Designing a nanobody against an acyl carrier protein

The target is acyl carrier protein from Myxococcus xanthus: MCDIVKLIVKDHSGADFESITPEARLIEDLGMDYLDHIEFVMDLEDTFVIEIPDEEAEKIITVGDACDYVIKNLPD

The starting nanobody, numbered sequentially along its chain: QVQLVESGGALVQPGGSLRLSCAASGFTVSRAVSRWYRQAPGKEREWVAGMAPRRGSTSYEDSVKGRFTISRDDARNTVYLQMNSLKPEDTAVYYCNVFYRGEYWGQGTQVTVSS

This is the structural model for those sequences.
């Protein structure tokens, strides 16, 4: 699951895949702006068939946060 | 029903090139994460290349970087793997994989690199 999330992160950030580590911050480290982050969240919702309410999306700061959310909300 | 049909596997000489195709039906490839895997005899299946949905950002396993290119033709709903500078260690069954609201695998296509 996290390999899929990392590909989507690359798609919205333009960062090198090697720099997309669990600790990397989506905005501060990987160069997403606010719109990129919104679009990234929408792609996660569509790809995994999950809901990410605005208050939960605000807590997705790092690549690891996104992976953890997806794994928790799509346990199969 | 979702179907993935790989084709293009062949016997090629070292240094040769080959293009694999993965024709998809039952979903739109531009909305899926597309991946290629391979499995050599006696080894575990390993990831080779991946492509994000929509914008299509790509990533590659280190041993194939610069030699292999994943691509997509949205009009034909098909994913490709262009393999250049082939080596004997590239010999494997190659599998197409997509993830979009579920994971789907093709049946595989055999690539053999031998003199």
């Amino acid at each position: 699951m996290c390999d899929i999330v990392k590909l989507i992160v690359k798609d919205h950030s333009g960062a090198d895949f090697e720099s997309i580590t669990p600790e990397a911050r989506l905005i501060e480290d990987l160069g997403m702006d606010y719109l990129d982050h919104i679009e990234f969240v929408m792609d996660l919702e569509d790809t995994f068939v999950i809901e990410i309410p605005d208050e939960e999306a605000e807590k997705i700061i790092t690549v690891g946060d996104a992976c953890d959310y997806v794994i928790k909300n799509l346990p199969d | 029903q979702v179907q993935l049909v790989e084709s293009g596997g062949a016997l090629v000489q070292p240094g040769g090139s080959l293009r694999l195709s993965c024709a998809a039906s039952g979903f739109t490839v531009s909305r899926a994460v597309s991946r290629w895997y391979r499995q050599a005899p006696g080894k575990e299946r390993e990831w080779v290349a991946g492509m994000a949905p929509r914008r299509g950002s790509t990533s590659y396993e280190d041993s194939v970087k610069g030699r292999f290119t994943i691509s997509r033709d949205d009009a034909r709903n098909t994913v490709y793997l262009q393999m250049n500078s082939l080596k004997p260690e590239d010999t494997a069954v190659y599998y197409c994989n997509v993830f979009y609201r579920g994971e789907y695998w093709g049946q595989g296509t055999q690539v053999t690199v031998s003199s």

All structures and binding effects here are computational predictions, not experimental measurements.

Q: Does Ser34Ala, in the binder's CDR1, push predicted affinity up or down?

A: Neither, it seems. Neither side chain makes steady contact with the target, so the hydroxyl appears dispensable. Binder Arg54 stops packing against target Asp43, at no evident cost. The starting design remains the current lead.

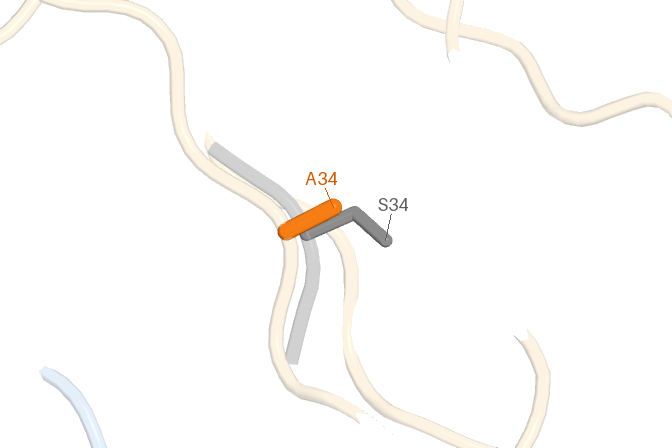
Ser34Ala, with the old side chain gray and the new one orange; target residues, blue in close-ups, are too distant to appear here. The close-ups each come from a single predicted structure, whose polar contacts are dashed; the text goes by what most predictions agree on, which may be fewer bonds.

Q: Is Ser57Asp, in CDR2, predicted to hurt or help binding?

A: Neither. Serine packs against target Lys10 and Asp11, hydrogen bonding to Asp11 through both backbone and side chain. Aspartate keeps the backbone bond and forms a salt bridge with Lys10, but the side-chain bond goes, as does binder Gly56's bond to Asp11. Gains and losses may cancel, and serine stays.

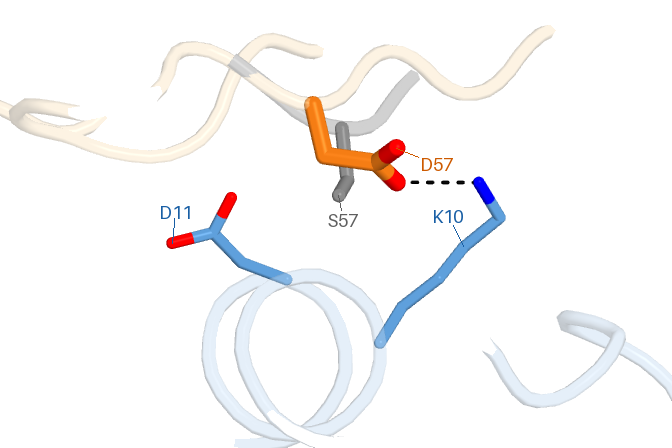
Ser57Asp beside target Lys10 and Asp11.

Q: Is the Phe99Glu design, changed in CDR3, likely to gain or lose affinity?

A: It is predicted to lose affinity. Phenylalanine rests on a largely nonpolar patch formed by target Met1, Ile4, Thr47 and Phe48. The glutamate design has no reliable pose, but burying a charge there would plausibly be costly. Phe99 stays.

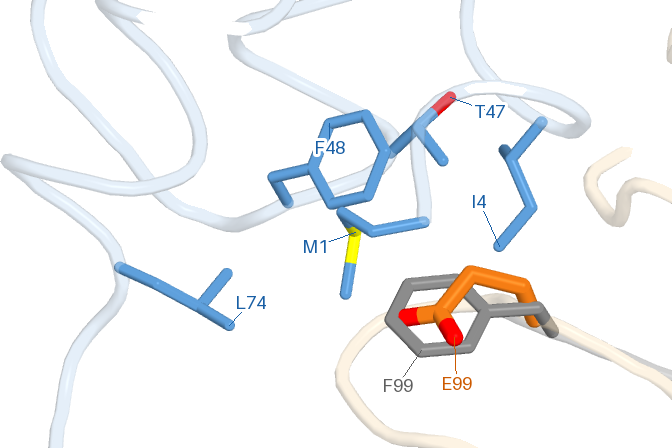
Phe99Glu with target Met1, Ile4, Thr47, Phe48 and Leu74.

Q: Should I worry about Arg101Phe, also in CDR3?

A: Yes, binding is predicted to worsen. Arginine forms a salt bridge with target Asp46, hydrogen bonds to the backbones of Asp46 and Thr47, and packs against Val49. The new design cannot be placed confidently, though phenylalanine's inability to pair with Asp46 is a likely cause. Arg101 stays.

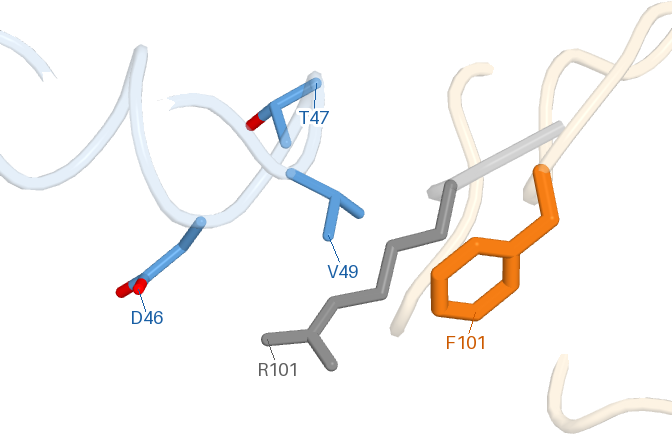
Arg101Phe with target Asp46, Thr47 and Val49.

Q: Can Ser57Pro out-bind the current lead?

A: No, it is predicted to fall short, and its pose is uncertain. Proline has no hydroxyl or backbone NH to offer target Asp11, and its ring may force CDR2 into an unsuitable shape. The change is dropped.

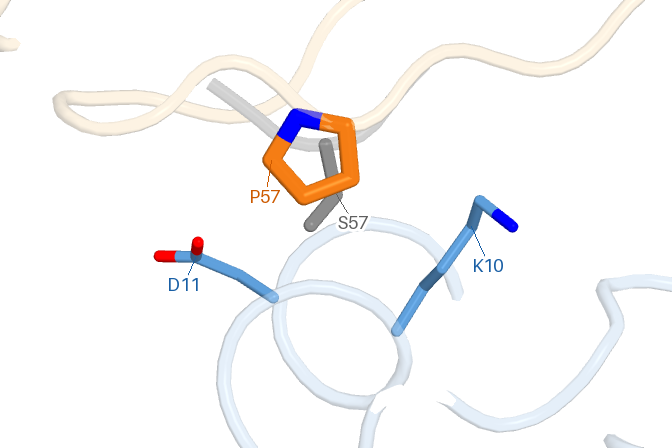
Ser57Pro beside target Lys10 and Asp11.

Q: Which way do you expect Ser57Gly to move affinity?

A: Neither way, by prediction. Glycine only grazes target Leu7, Lys10 and Asp11, and binder Thr58 loses its backbone bond to Lys10. Serine is retained, yet its contacts look expendable, suggesting that proline's trouble comes from its ring.

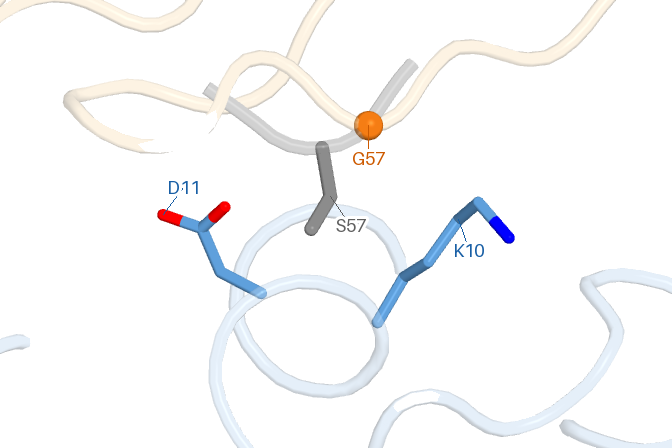
Ser57Gly beside target Lys10 and Asp11.

Q: Does Ala52Gly, in CDR2, hurt or help binding?

A: It is predicted to help greatly. Alanine packs against target Leu7 and Asp11, which glycine merely brushes. However, binder Val33 and Arg35 now pack against Leu7, and framework Trp47 reaches target Phe17. Removing the methyl group may let the surfaces settle together, outweighing the loss of binder Arg54's packing on Asp43 and Thr58's bond to Lys10. This design becomes the current lead.

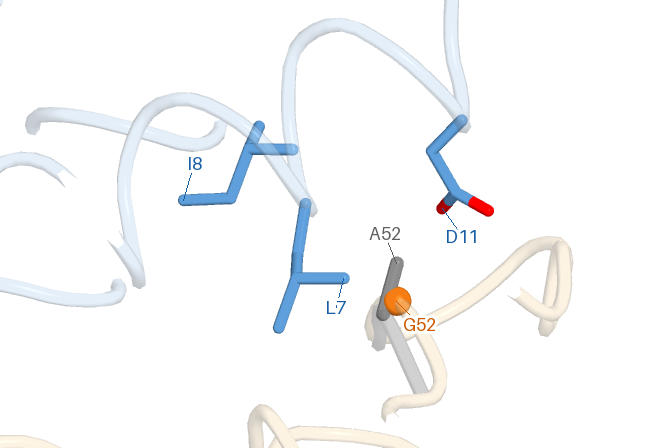
Ala52Gly with target Leu7, Ile8 and Asp11.

Q: With Gly52 in place, is Ser57Asp likely to gain or lose affinity?

A: Probably neither; predicted affinity holds. Aspartate again trades serine's side-chain bond to target Asp11 for a salt bridge with Lys10. Binder Arg55 gains a salt bridge to target Asp36 but loses a bond to Asp11's backbone. New salt bridges need not bring a net gain, and serine stays.

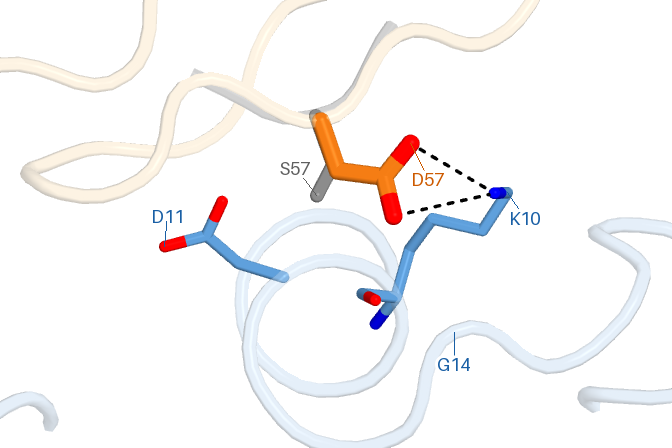
Ser57Asp with target Lys10, Asp11 and Gly14.

Q: Is Arg35Glu, in CDR1, a cause for concern?

A: Yes, predicted binding weakens. In the current lead, arginine packs against target Ile4 and Leu7, whereas the shorter glutamate reaches only Leu7. Its negative charge may also sit poorly near target Asp3, arginine's salt-bridge partner in the starting design. Arg35 stays.

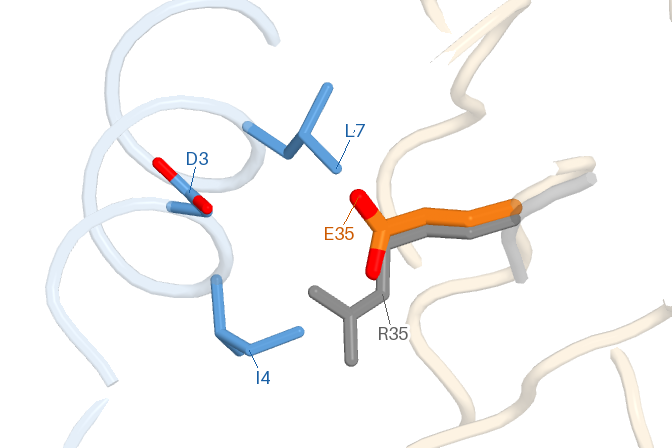
Arg35Glu with target Asp3, Ile4 and Leu7.

Q: Can Gly52Tyr beat the current lead?

A: No, it is predicted to fall far short. Glycine lies lightly against target Leu7 and Asp11. No dependable pose emerges with tyrosine, but a spot that prefers glycine to alanine probably has no room for an aromatic ring. Gly52 stays.

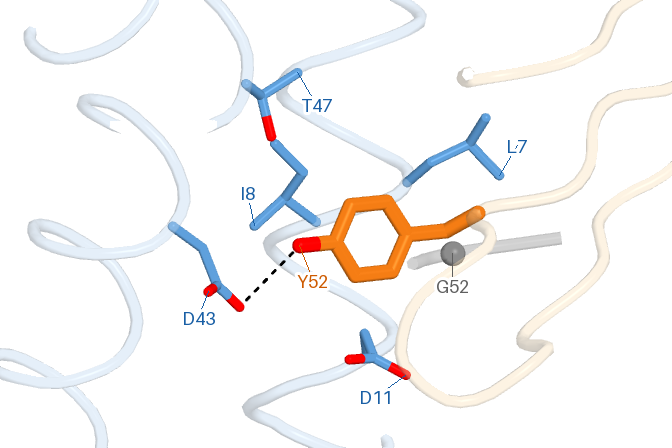
Gly52Tyr with target Leu7, Ile8, Asp11, Asp43 and Thr47.

Q: Would you say Arg55Pro, in CDR2, raises or lowers affinity?

A: It lowers predicted affinity sharply. Arginine packs and hydrogen bonds against target Asp11 and forms a salt bridge with Glu39. Proline holds no steady contact, while binder Pro53 loses target Ile8 and Arg54 loses its salt bridge to Asp43. The ring probably distorts the loop as well as removing a backbone hydrogen-bond donor. The change is dropped.

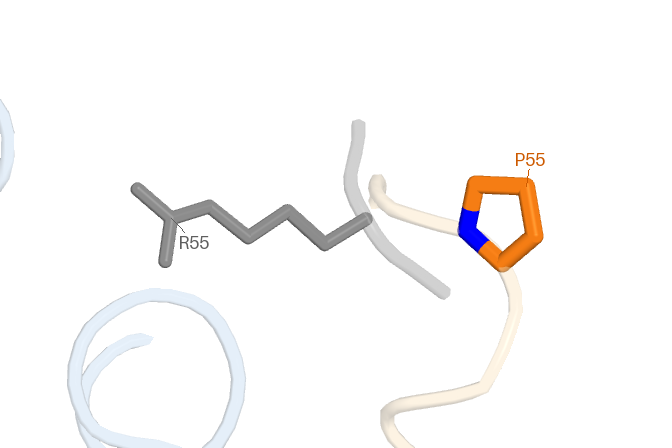
Arg55Pro, with the old binder overlaid on the new pose and no target residue near enough to draw.

Q: Does Gly52Arg help or hurt?

A: It hurts predicted binding badly. A positive charge might seem a good match for target Asp11, but the design finds no trustworthy pose. As with tyrosine, crowding where glycine fits against the target helix is the likely explanation. Gly52 stays.

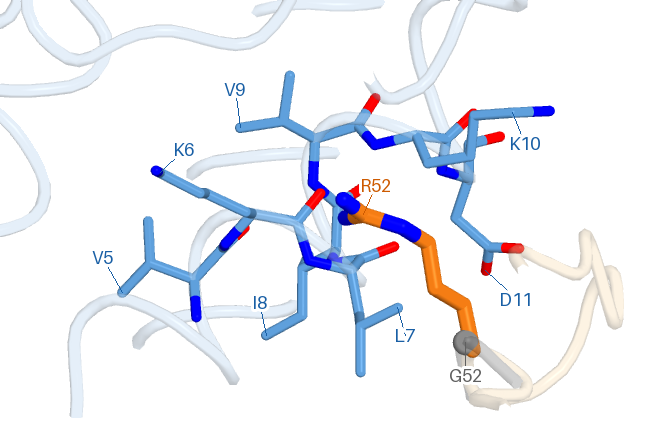
Gly52Arg overlaid on the earlier design's pose, with target residues Val5 through Asp11.

Q: Should the Pro53Gly design, changed in CDR2, gain or lose affinity?

A: It is predicted to gain. Proline packs against target Ile8, while glycine only skims Asp11, and binder Arg55 loses its bond to Asp11's backbone. These contacts do not explain the improvement; perhaps a more flexible loop fits with less strain. This design, carrying both new glycines, becomes the current lead.

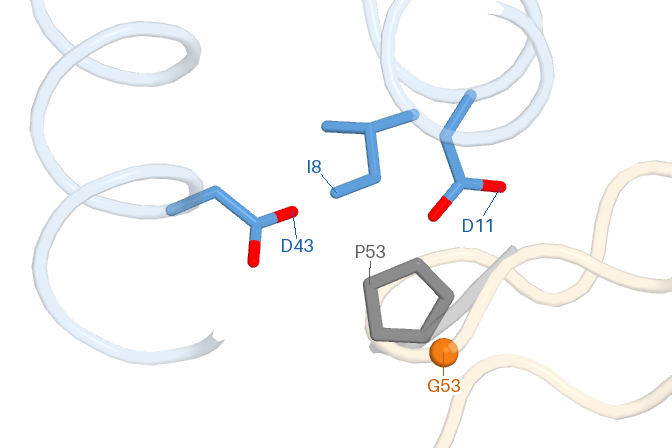
Pro53Gly with target Ile8, Asp11 and Asp43.

Q: Need I worry about Arg101Tyr?

A: Yes, binding is predicted to be much worse. Tyrosine keeps the backbone bond to target Thr47 and the packing against Val49, and adds contact with Pro75. But arginine's salt bridge and hydrogen bond to Asp46 vanish, along with binder Tyr100's bond to that residue. Both aromatic replacements suggest that packing cannot make up for the pairing with Asp46. Arg101 stays.

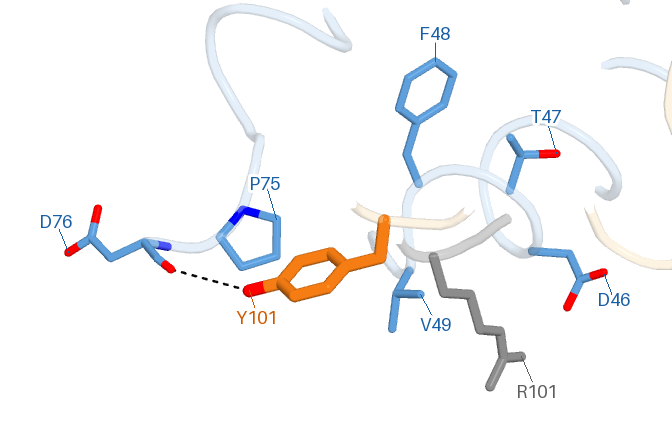
Arg101Tyr with target Asp46, Thr47, Phe48, Val49, Pro75 and Asp76.

Q: Can Arg55Phe out-bind the current lead?

A: No, the prediction is a tie. Phenylalanine gives up the salt bridge to target Glu39, but keeps the backbone bond and packing at Asp11 and adds packing against His12. Binder Ser57 loses a bond to Asp11's backbone. Set beside proline, this suggests the backbone at position 55 matters more than the charge. Arginine is retained.

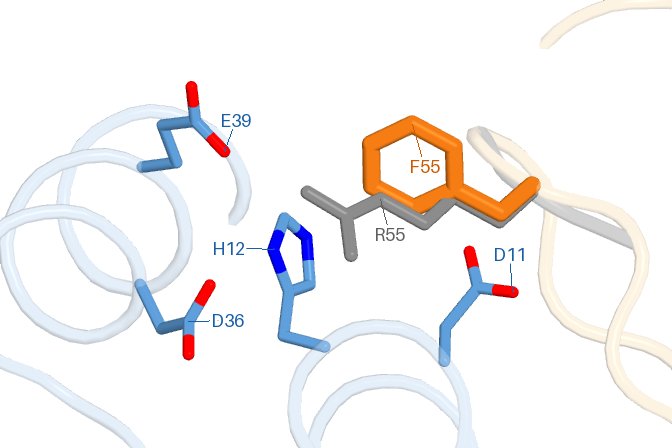
Arg55Phe with target Asp11, His12, Asp36 and Glu39.

Q: Does Gly50Val, in CDR2, send affinity up or down?

A: Far down, by prediction. Valine packs against target Leu7, which glycine hardly reaches, and binder Arg55 and Ser59 pick up contacts. Yet binder Val33, Arg35 and Trp47 lose their packing on target Ile8, Ile4 and Phe17, respectively. The branched side chain seems to wedge the surfaces apart. Gly50 stays.

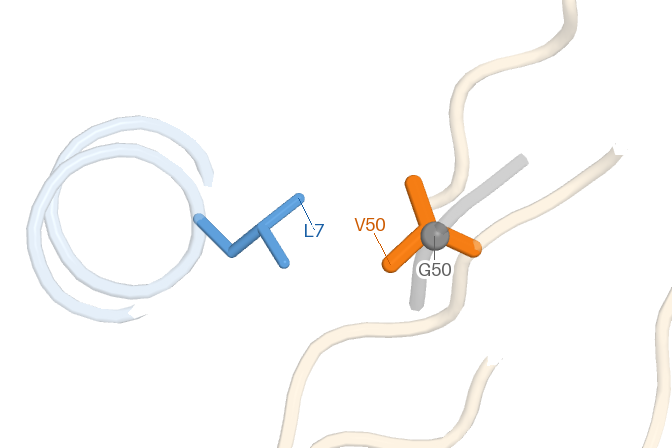
Gly50Val beside target Leu7.

The best design overall carries Ala52Gly and Pro53Gly. It has a confidently modelled interface and is predicted to bind far better than the starting nanobody.

Its sequence is: QVQLVESGGALVQPGGSLRLSCAASGFTVSRAVSRWYRQAPGKEREWVAGMGGRRGSTSYEDSVKGRFTISRDDARNTVYLQMNSLKPEDTAVYYCNVFYRGEYWGQGTQVTVSS

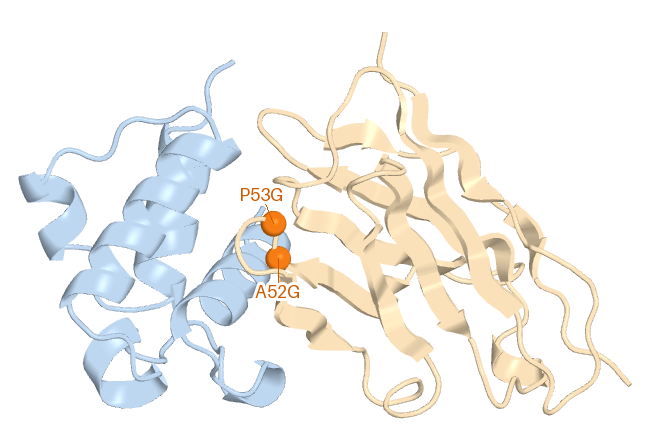
The final complex, with the target pale blue, the binder pale orange and the changed positions as orange spheres.

The predictions favor a binder that lies close against the target helix bearing Ile4, Leu7, Ile8 and Asp11. Glycines at binder positions 50 and 52 appear to make room for Val33 and Arg35 to pack on that helix and for Trp47 to reach target Phe17. Glycine is also preferred to proline at 53. In CDR3, the predictions favor a large nonpolar side chain, Phe99, over target Met1, Ile4, Thr47 and Phe48, and a positive one, Arg101, paired with Asp46 alongside Tyr100's hydrogen bond.

Binder positions 54 to 57 grip target Asp11 largely through their backbone, and the side chains tested there have some latitude: arginine or phenylalanine at 55, and serine, aspartate or glycine at 57. The predictions argue against bulk at 50 or 52, proline at 55 or 57, glutamate at 35 or 99, and aromatic replacements for Arg101.